Student: The target is a C2 domain-containing protein from Percomorphaceae: MVIFNGQLKIKIREALDLKPTAWSLRHAVGPKTQTFLLDTYIALNVDDSRVGQTSTKQRTNSPAWNDEFTTEVHDGRRIELSVFHDAPIGYDDFVANCIIQFEDILHNGSKHFEDWVRLE

The starting nanobody, numbered sequentially along its chain, is: QVQLVESGGGLVQAGGSLRLSCAASGSISSIYEMGWYRQAPGKQRELVATIYKDGRIHYADSVKGRFTISRDNAKNTVYLQMNSLKPEDTAVYYCRHSIFSGGRRQKYWGQGTQVTVSS

The two are predicted to dock like this:
């Protein structure tokens, strides 16, 4: 298992076509069936540690956050990007996530990764 | 665990200015997100502005260029300077701060302060 030690710089740019998911209890019990515009942010974790989160972009299912984070990583194995709907009151609703293994980023010896990742 | 107290609301004529303050007390060392929301009668509460511990600032489109969020770290106080006020800015303004606890975002709200903008 490849582990990473060093400085990690991440820019979280944008997402396309985020949808409220059926797994959300809010949609299971809510009266609304129309397309909701989400107020979303991304929570950034390395392994089990929260590095930070983006700002919330209100009322868009294709947000452009463009937030940057820098963190020092010790024995890191994975990056988790989790998209939440920012509820002003109560719990935030999970929308989607992506887990990126450091092993996959470092496979070709590259120190840079930029790509679209599938959420869910 | 965290208490927030807003002040600075009131009645002002269109084109005028107000400055809101939100003082935080309690277990405040973990606060990472500090923000202002507003709720007009019959409408959903909406984000106005946010400032993060790392210095990032974000505004709702409806207030960009007119409102300025800032903070005084020594006083644990966040400010919202509201210039060029319009009747549609009339709302109860709420301070909200967030911390991370156990991988969850915990949110703390103030009691709100009324802002009324007359034409």
């Amino acid at each position: 298992m490849v582990i990473f030690n060093g400085q990690l710089k991440i820019k979280i740019r944008e997402a396309l076509d985020l949808k409220p998911t059926a797994w959300s209890l809010r949609h299971a019990v809510g009266p609304k069936t129309q397309t909701f515009l989400l107020d979303t942010y991304i929570a950034l974790n390395v392994d089990d540690s929260r590095v930070g989160q983006t700002s919330t972009k209100q009322r868009t299912n294709s947000p452009a956050w463009n937030d940057e984070f820098t963190t020092e990583v010790h024995d890191g194995r994975r990056i988790e990007l989790s998209v939440f709907h920012d509820a002003p009151i109560g719990y935030d609703d999970f929308v989607a996530n992506c887990i990126i293994q450091f092993e996959d980023i470092l496979h070709n010896g590259s120190k840079h990764f930029e790509d679209w990742v599938r959420l869910e | 665990q965290v208490q927030l107290v807003e002040s600075g609301g009131g009645l002002v004529q269109a084109g005028g200015s107000l400055r809101l303050s939100c003082a935080a007390s309690g277990s405040i060392s973990s606060i990472y997100e500090m923000g202002w929301y507003r709720q007009a009668p019959g409408k959903q509460r909406e984000l106005v502005a946010t400032i993060y511990k790392d210095g990032r600032i974000h505004y709702a489109d409806s207030v960009k260029g007119r409102f300025t969020i800032s903070r005084d770290n020594a006083k644990n106080t966040v400010y919202l300077q509201m210039n060029s006020l319009k009747p549609e800015d009339t709302a109860v303004y709420y301070c909200r701060h967030s911390i991370f606890s156990g991988g969850r975002r915990q949110k703390y709200w103030g009691q709100g302060t009324q802002v009324t903008v007359s034409s």

Tutor: Every structure and binding outcome we discuss comes from computational prediction, not measurement.

Student: The first variant is F100P/R105D, in the binder's CDR3. F100 rests against target R50, while R105 lies on target Y41 and forms salt bridges with D86 and D92. How does it stack up against the starting design, our baseline?

Tutor: Behind it in predicted binding, with no reliable docking. Aspartate probably repels the acidic pair that arginine attracted, though proline could also distort the loop.

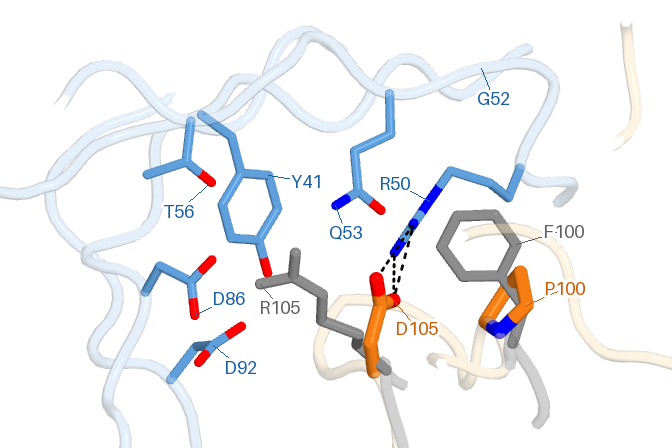
F100P/R105D near target Y41, R50, D86 and D92, with old side chains gray, new ones orange and target residues blue. Each close-up shows one of several predicted models, with close polar atoms joined by dashes; only those that persist from model to model count as bonds in the text.

Student: In CDR2, Y52 grazes target T54, S55 and T56, while R56 hydrogen-bonds to the backbone of target Q53 and leans on F69. Should Y52L/R56H go into affinity maturation?

Tutor: No, it is predicted to undermine binding, and its placement is uncertain. Histidine may lack arginine's reach, but the leucine could share the blame.

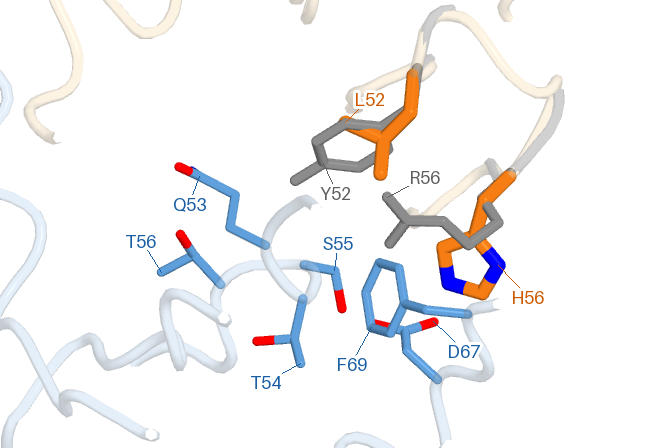
Y52L/R56H overlaid on the baseline pose, near target Q53, S55 and F69.

Student: Y32, in CDR1, touches and hydrogen-bonds to target Q53. K107, in CDR3, pairs with target D92 and bonds to the backbone of A87 and G90. Does Y32T/K107Y favour binding?

Tutor: It disfavours predicted binding, and no convincing complex emerges. Losing lysine's charge beside an acidic loop is a plausible cause, as is shortening residue 32.

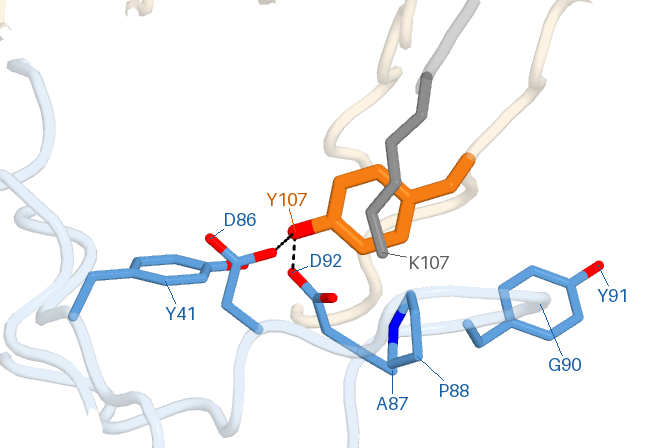
K107Y beside target A87, G90 and D92.

Student: How does R56Y compare, replacing only the arginine that meets target Q53 and F69?

Tutor: It trails the baseline in the prediction, without a dependable pose. A ring might seem suited to target F69, but arginine's flexible reach and charge, near acidic target D67, probably matter more.

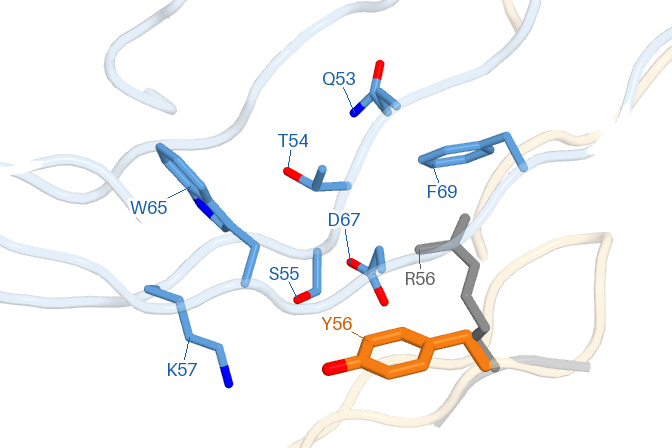
R56Y overlaid on the baseline pose, near target Q53, D67 and F69.

Student: In CDR3, R104 only brushes target Y91, while R105 contacts Y41, D86 and D92. Is R104T/R105K worth carrying forward?

Tutor: Yes, it is predicted to boost binding and becomes the baseline. T104 settles against target Y91. K105 keeps target Y41 and the D86 salt bridge but gives up D92, and binder Y32 now bonds to the backbone of target Q53 instead of its side chain. Smaller residues may fit better while preserving a positive charge, although neither edit can be credited alone.

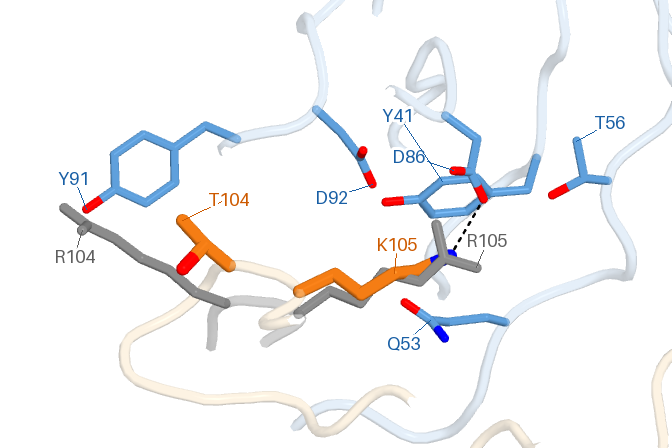
R104T/R105K near target Y41, D86, Y91 and D92.

Student: H58, in CDR2, sits against target S55 and K57, and K105 against target Y41 and D86. What does H58F/K105F do for binding?

Tutor: It strongly disfavours it in the prediction, leaving no credible pose. Both edits put nonpolar rings against polar partners, and F105 cannot form the salt bridge. Either could be costly.

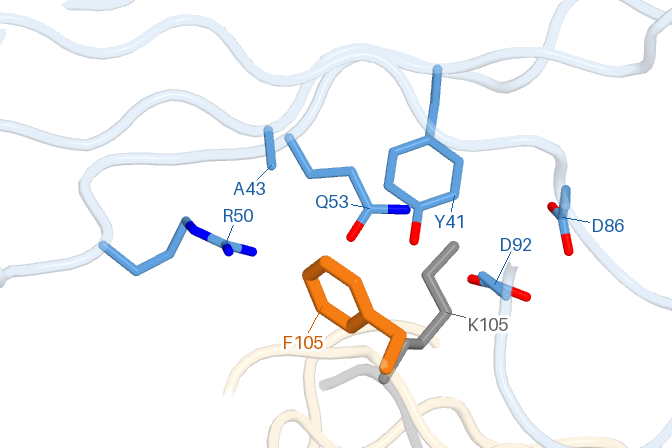
K105F near target Y41, D86 and D92.

Student: In this baseline, R56 also forms a salt bridge with target D67, besides contacting Q53 and F69. Where does R56E stand?

Tutor: Far behind in predicted binding, with no trustworthy docking. Glutamate would face another negative charge and cannot donate arginine's hydrogen bond. Together with the tyrosine result, that suggests this site wants a long, positive donor.

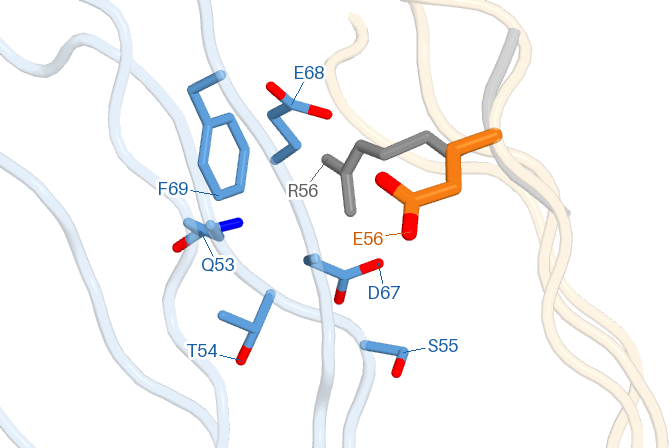
R56E overlaid on the baseline pose, near target Q53, D67 and F69.

Student: K105 meets target Y41 and D86. K107 now pairs with both target D86 and D92 and bonds to the A87 and G90 backbone. Should K105L/K107R advance?

Tutor: No, predicted binding drops sharply and the pose is unresolved. Leucine removes a charge beside target D86. Arginine keeps the charge at 107 but may fit differently; this pair cannot tell us whether it is tolerated.

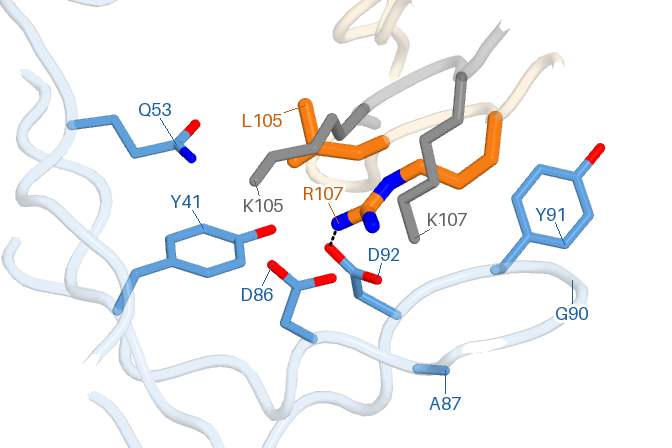
K105L/K107R near target Y41, D86, A87 and D92.

Student: Comment on F100Y/K107L, which changes the ring on target R50 and the lysine between target D86 and D92.

Tutor: It heavily disfavours modelled binding, and no clear docking appears. Tyrosine adds only a hydroxyl, whereas leucine can make neither salt bridges nor side-chain hydrogen bonds. That makes K107L the likelier cause, though the two are not separated here.

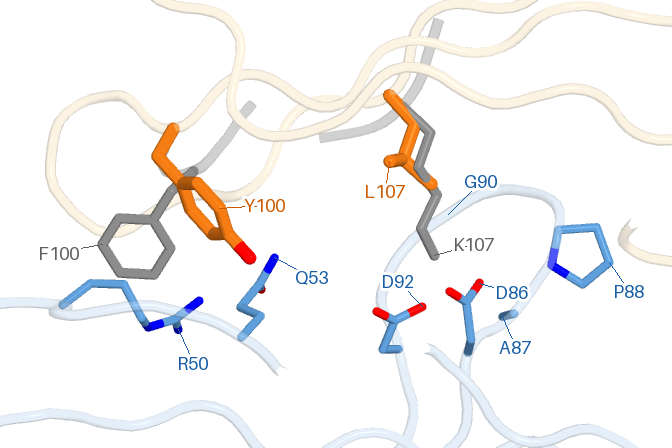
F100Y/K107L overlaid on the baseline pose, near target R50, D86 and D92.

Student: How does K105V stack up, changing just the lysine that contacts target Y41 and D86?

Tutor: Far behind the baseline in the prediction, with no settled pose. Valine is short and uncharged, so it presumably offers target D86 nothing, and hydrophobicity does not appear to compensate.

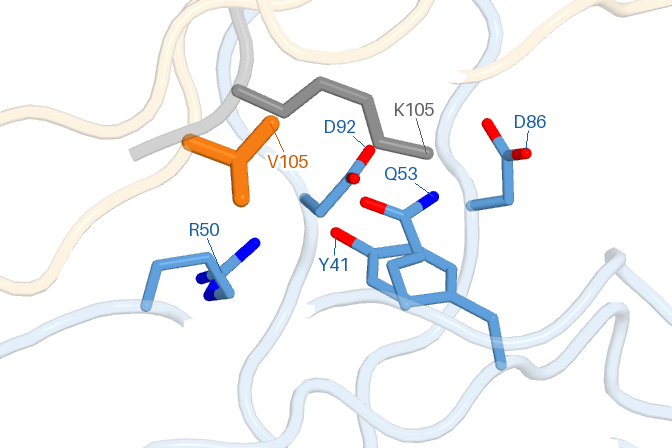
K105V near target Y41, D86 and D92.

Student: Should K105G go forward, removing that side chain from target Y41 and D86 altogether?

Tutor: No, it is expected to weaken binding, and its docking is also uncertain. The drop is smaller than with valine, which the contacts don't explain. Every variant lacking a positive residue here has fallen behind, pointing to the charge.

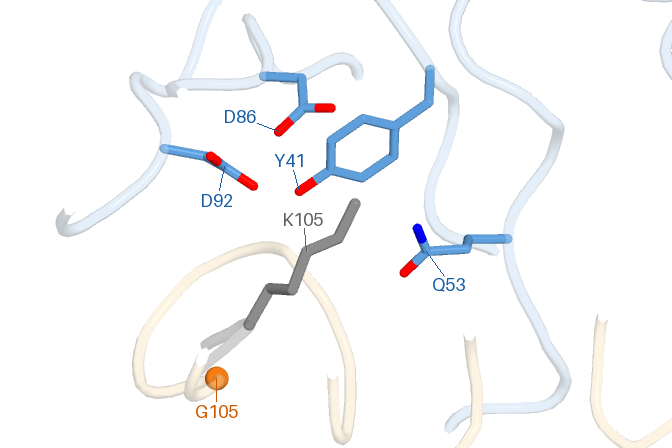
K105G near target Y41, D86 and D92.

Student: D54, in CDR2, hardly reaches target F69, and F100 lies on target R50. Does D54W/F100E help or hinder?

Tutor: It greatly hinders predicted binding and yields no reliable complex. Glutamate could in principle pair with target R50, but nothing shows that happening. Tryptophan's bulk or the loss of the phenyl ring might be responsible.

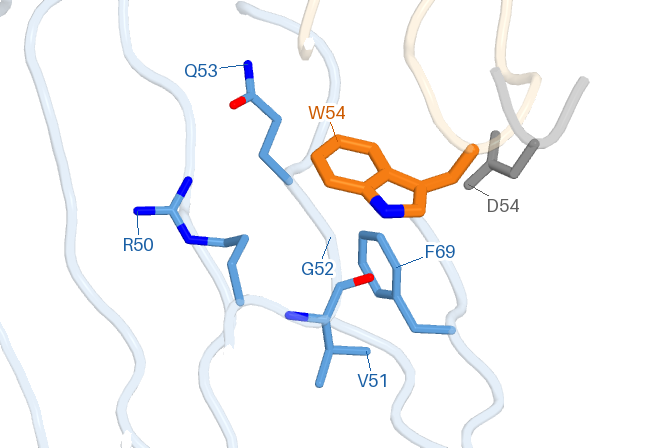
D54W near target G52, Q53 and F69.

Student: Y52 now rests on target S55. How does Y52F compare with the baseline?

Tutor: Far ahead in predicted binding, so it becomes the baseline. F52 still rests on target S55, and the changes appear elsewhere. Binder H58 gains hydrogen bonds to target S55 and D67 while leaving K57, and the backbone of binder S101 bonds to target R50. Removing the hydroxyl may let the loops settle differently, but the contact at 52 doesn't itself explain the gain.

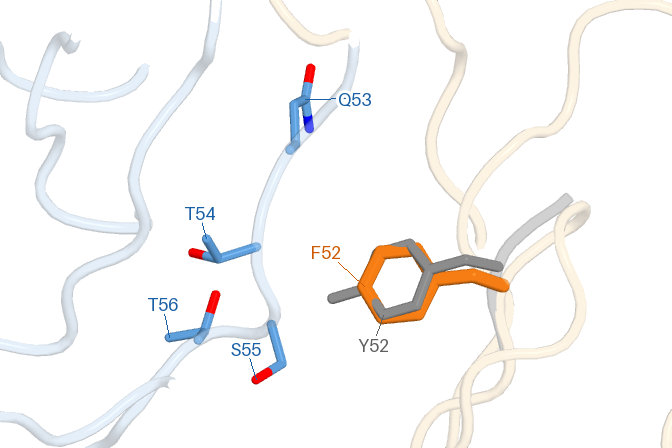
Y52F beside target T54, S55 and T56.

Student: K107 holds target D86, D92 and the A87 backbone. Should K107L, on its own, go into maturation?

Tutor: No, it is predicted to undermine binding severely, with no believable pose. This isolates the lysine, whose charged tip apparently anchors the binder to the acidic loop. It also suggests that leucine alone could account for the F100Y/K107L result.

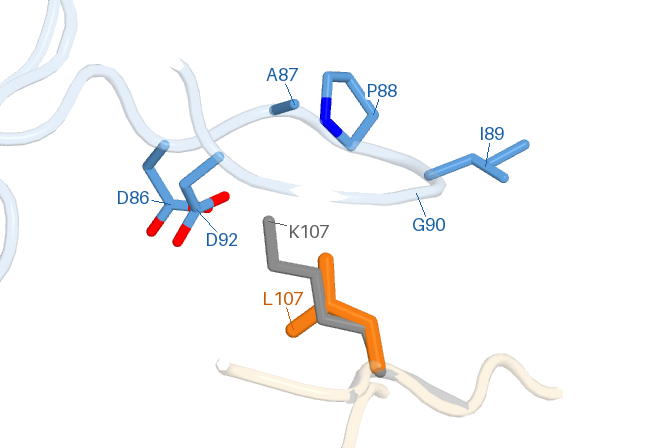
K107L overlaid on the baseline pose, near target D86, A87 and D92.

Student: F100 covers target R50 and G52. Does F100T favour or disfavour binding?

Tutor: Neither, according to the prediction, so the baseline keeps F100. Threonine still touches target R50, while binder Y32 picks up target G52 and binder F52 picks up T54. The hydrogen bonds from binder H58 to target S55 and binder S101 to target R50 disappear. These changes may offset one another, and a ring seems dispensable at 100.

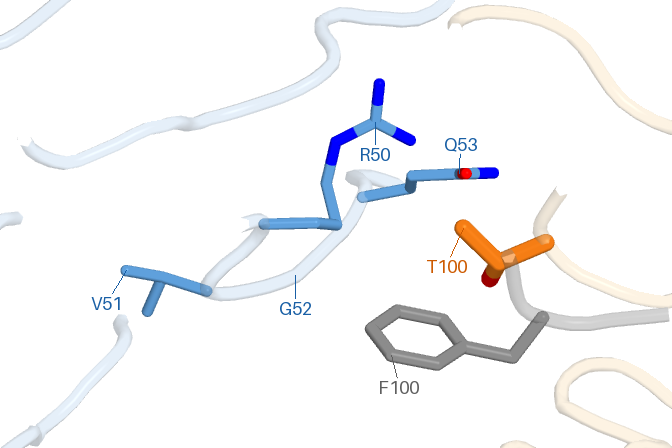
F100T beside target R50, G52 and Q53.

Student: F52 lies on target S55, and G103, in CDR3, just skims target R50. How does F52Y/G103P stack up?

Tutor: Ahead in predicted binding, and both edits enter the baseline. Y52 stays on target S55, and the P103 backbone bonds to target R50, while binder S101 loses its bond there. Binder F100 and the T104 backbone gain contacts with target Q53, and framework Q44 bonds to target R59.

Since this restores tyrosine, the variant differs from the earlier R104T/R105K baseline only by G103P. That points to proline as the useful edit, perhaps because it stiffens the loop in a suitable shape.

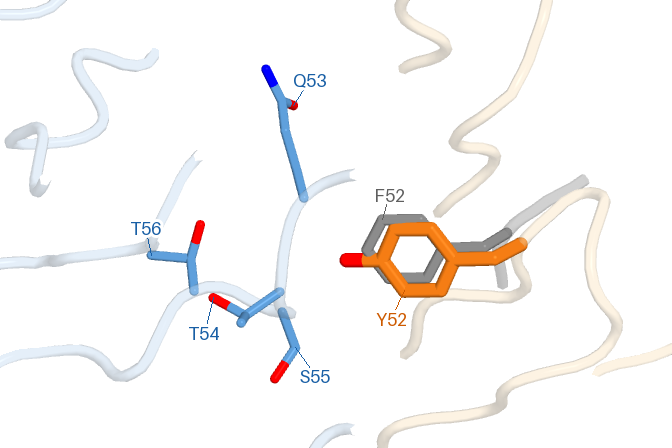
F52Y beside target T54, S55 and T56.

Student: F100 now spans target R50, G52 and Q53, and the P103 backbone bonds to R50. Should we adopt F100G/P103V?

Tutor: No, predicted binding falls steeply. G100 scarcely reaches target Q53, and V103 only grazes target F84, Y91 and D92. Binder G102, T104 and Q44 lose their bonds to target R50, Q53 and R59, respectively. New bonds link binder R96, S101 and G102 to target A87, R50 and Y41, but apparently don't compensate. Adding glycine and removing proline probably loosens the loop, though their effects can't be separated.

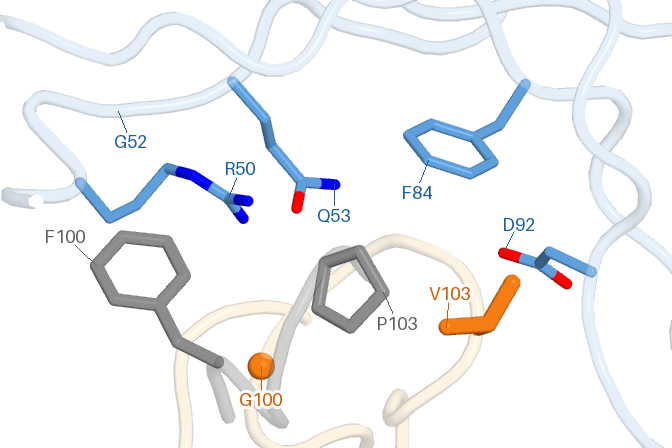
F100G/P103V near target R50, Q53, F84 and D92.

Student: R96, in CDR3, forms a salt bridge with target D86, and F100 lies across target R50, G52 and Q53. What is the effect of R96L/F100Y?

Tutor: It strongly disfavours computed binding, and the docking becomes unreliable. Losing another positive partner of target D86 is a likely reason, but tyrosine at 100 is never tested alone and may contribute.

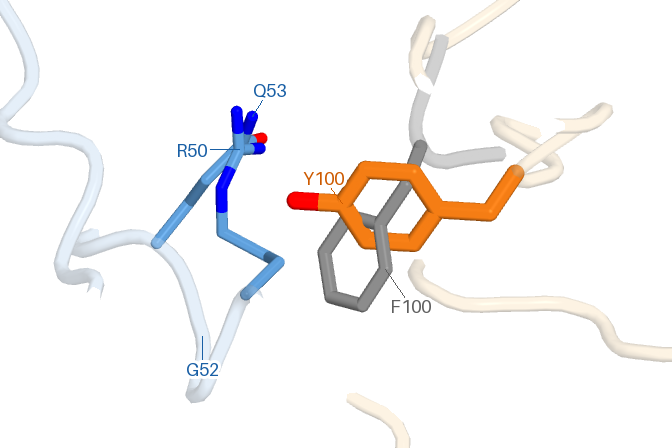
F100Y overlaid on the baseline pose, near target R50, G52 and Q53.

Student: Which design comes out best overall?

Tutor: The one carrying G103P/R104T/R105K, with position 52 back at its original tyrosine. It is predicted to bind far better than the start, with a confidently modelled interface: QVQLVESGGGLVQAGGSLRLSCAASGSISSIYEMGWYRQAPGKQRELVATIYKDGRIHYADSVKGRFTISRDNAKNTVYLQMNSLKPEDTAVYYCRHSIFSGPTKQKYWGQGTQVTVSS

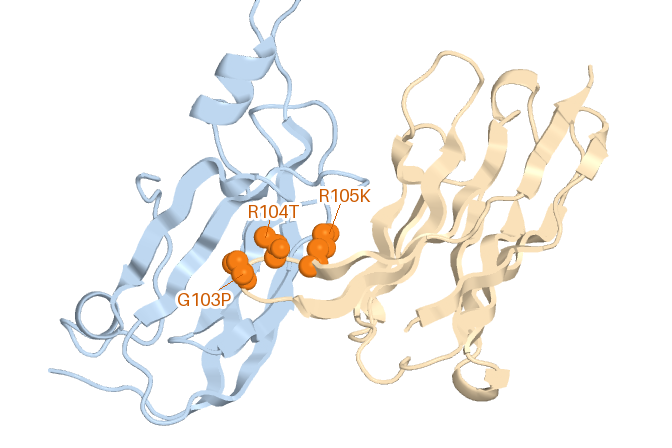
The final complex, with the target pale blue, the binder pale orange and side chains that differ from the start as orange spheres.

Student: What does this target want from a binder?

Tutor: The predictions favour positive charge facing target D86 and D92. Binder R96, K105 and K107 all pair with D86, and K107 also reaches D92 and the A87 backbone. Single edits support both lysines, while the case for R96 is less direct. Binder R56 supplies another long, positive side chain for target D67, Q53 and F69.

They also favour a compact, probably stiffer CDR3, with P103 and T104 joining G102 in backbone bonds to target R50. Position 100 accepts phenylalanine or threonine. At 52, phenylalanine beats tyrosine alongside G103 but is untested with P103.

Around this core, binder Y32 meets target Q53, and binder H58 meets target S55 and K57. Framework Q44, L47 and W109 contact target R59, Q58 and P88, respectively, though their importance is untested.

Above all, the predictions argue against neutral or acidic replacements at binder 56, 105 and 107, and suggest caution about making the CDR3 tip more flexible.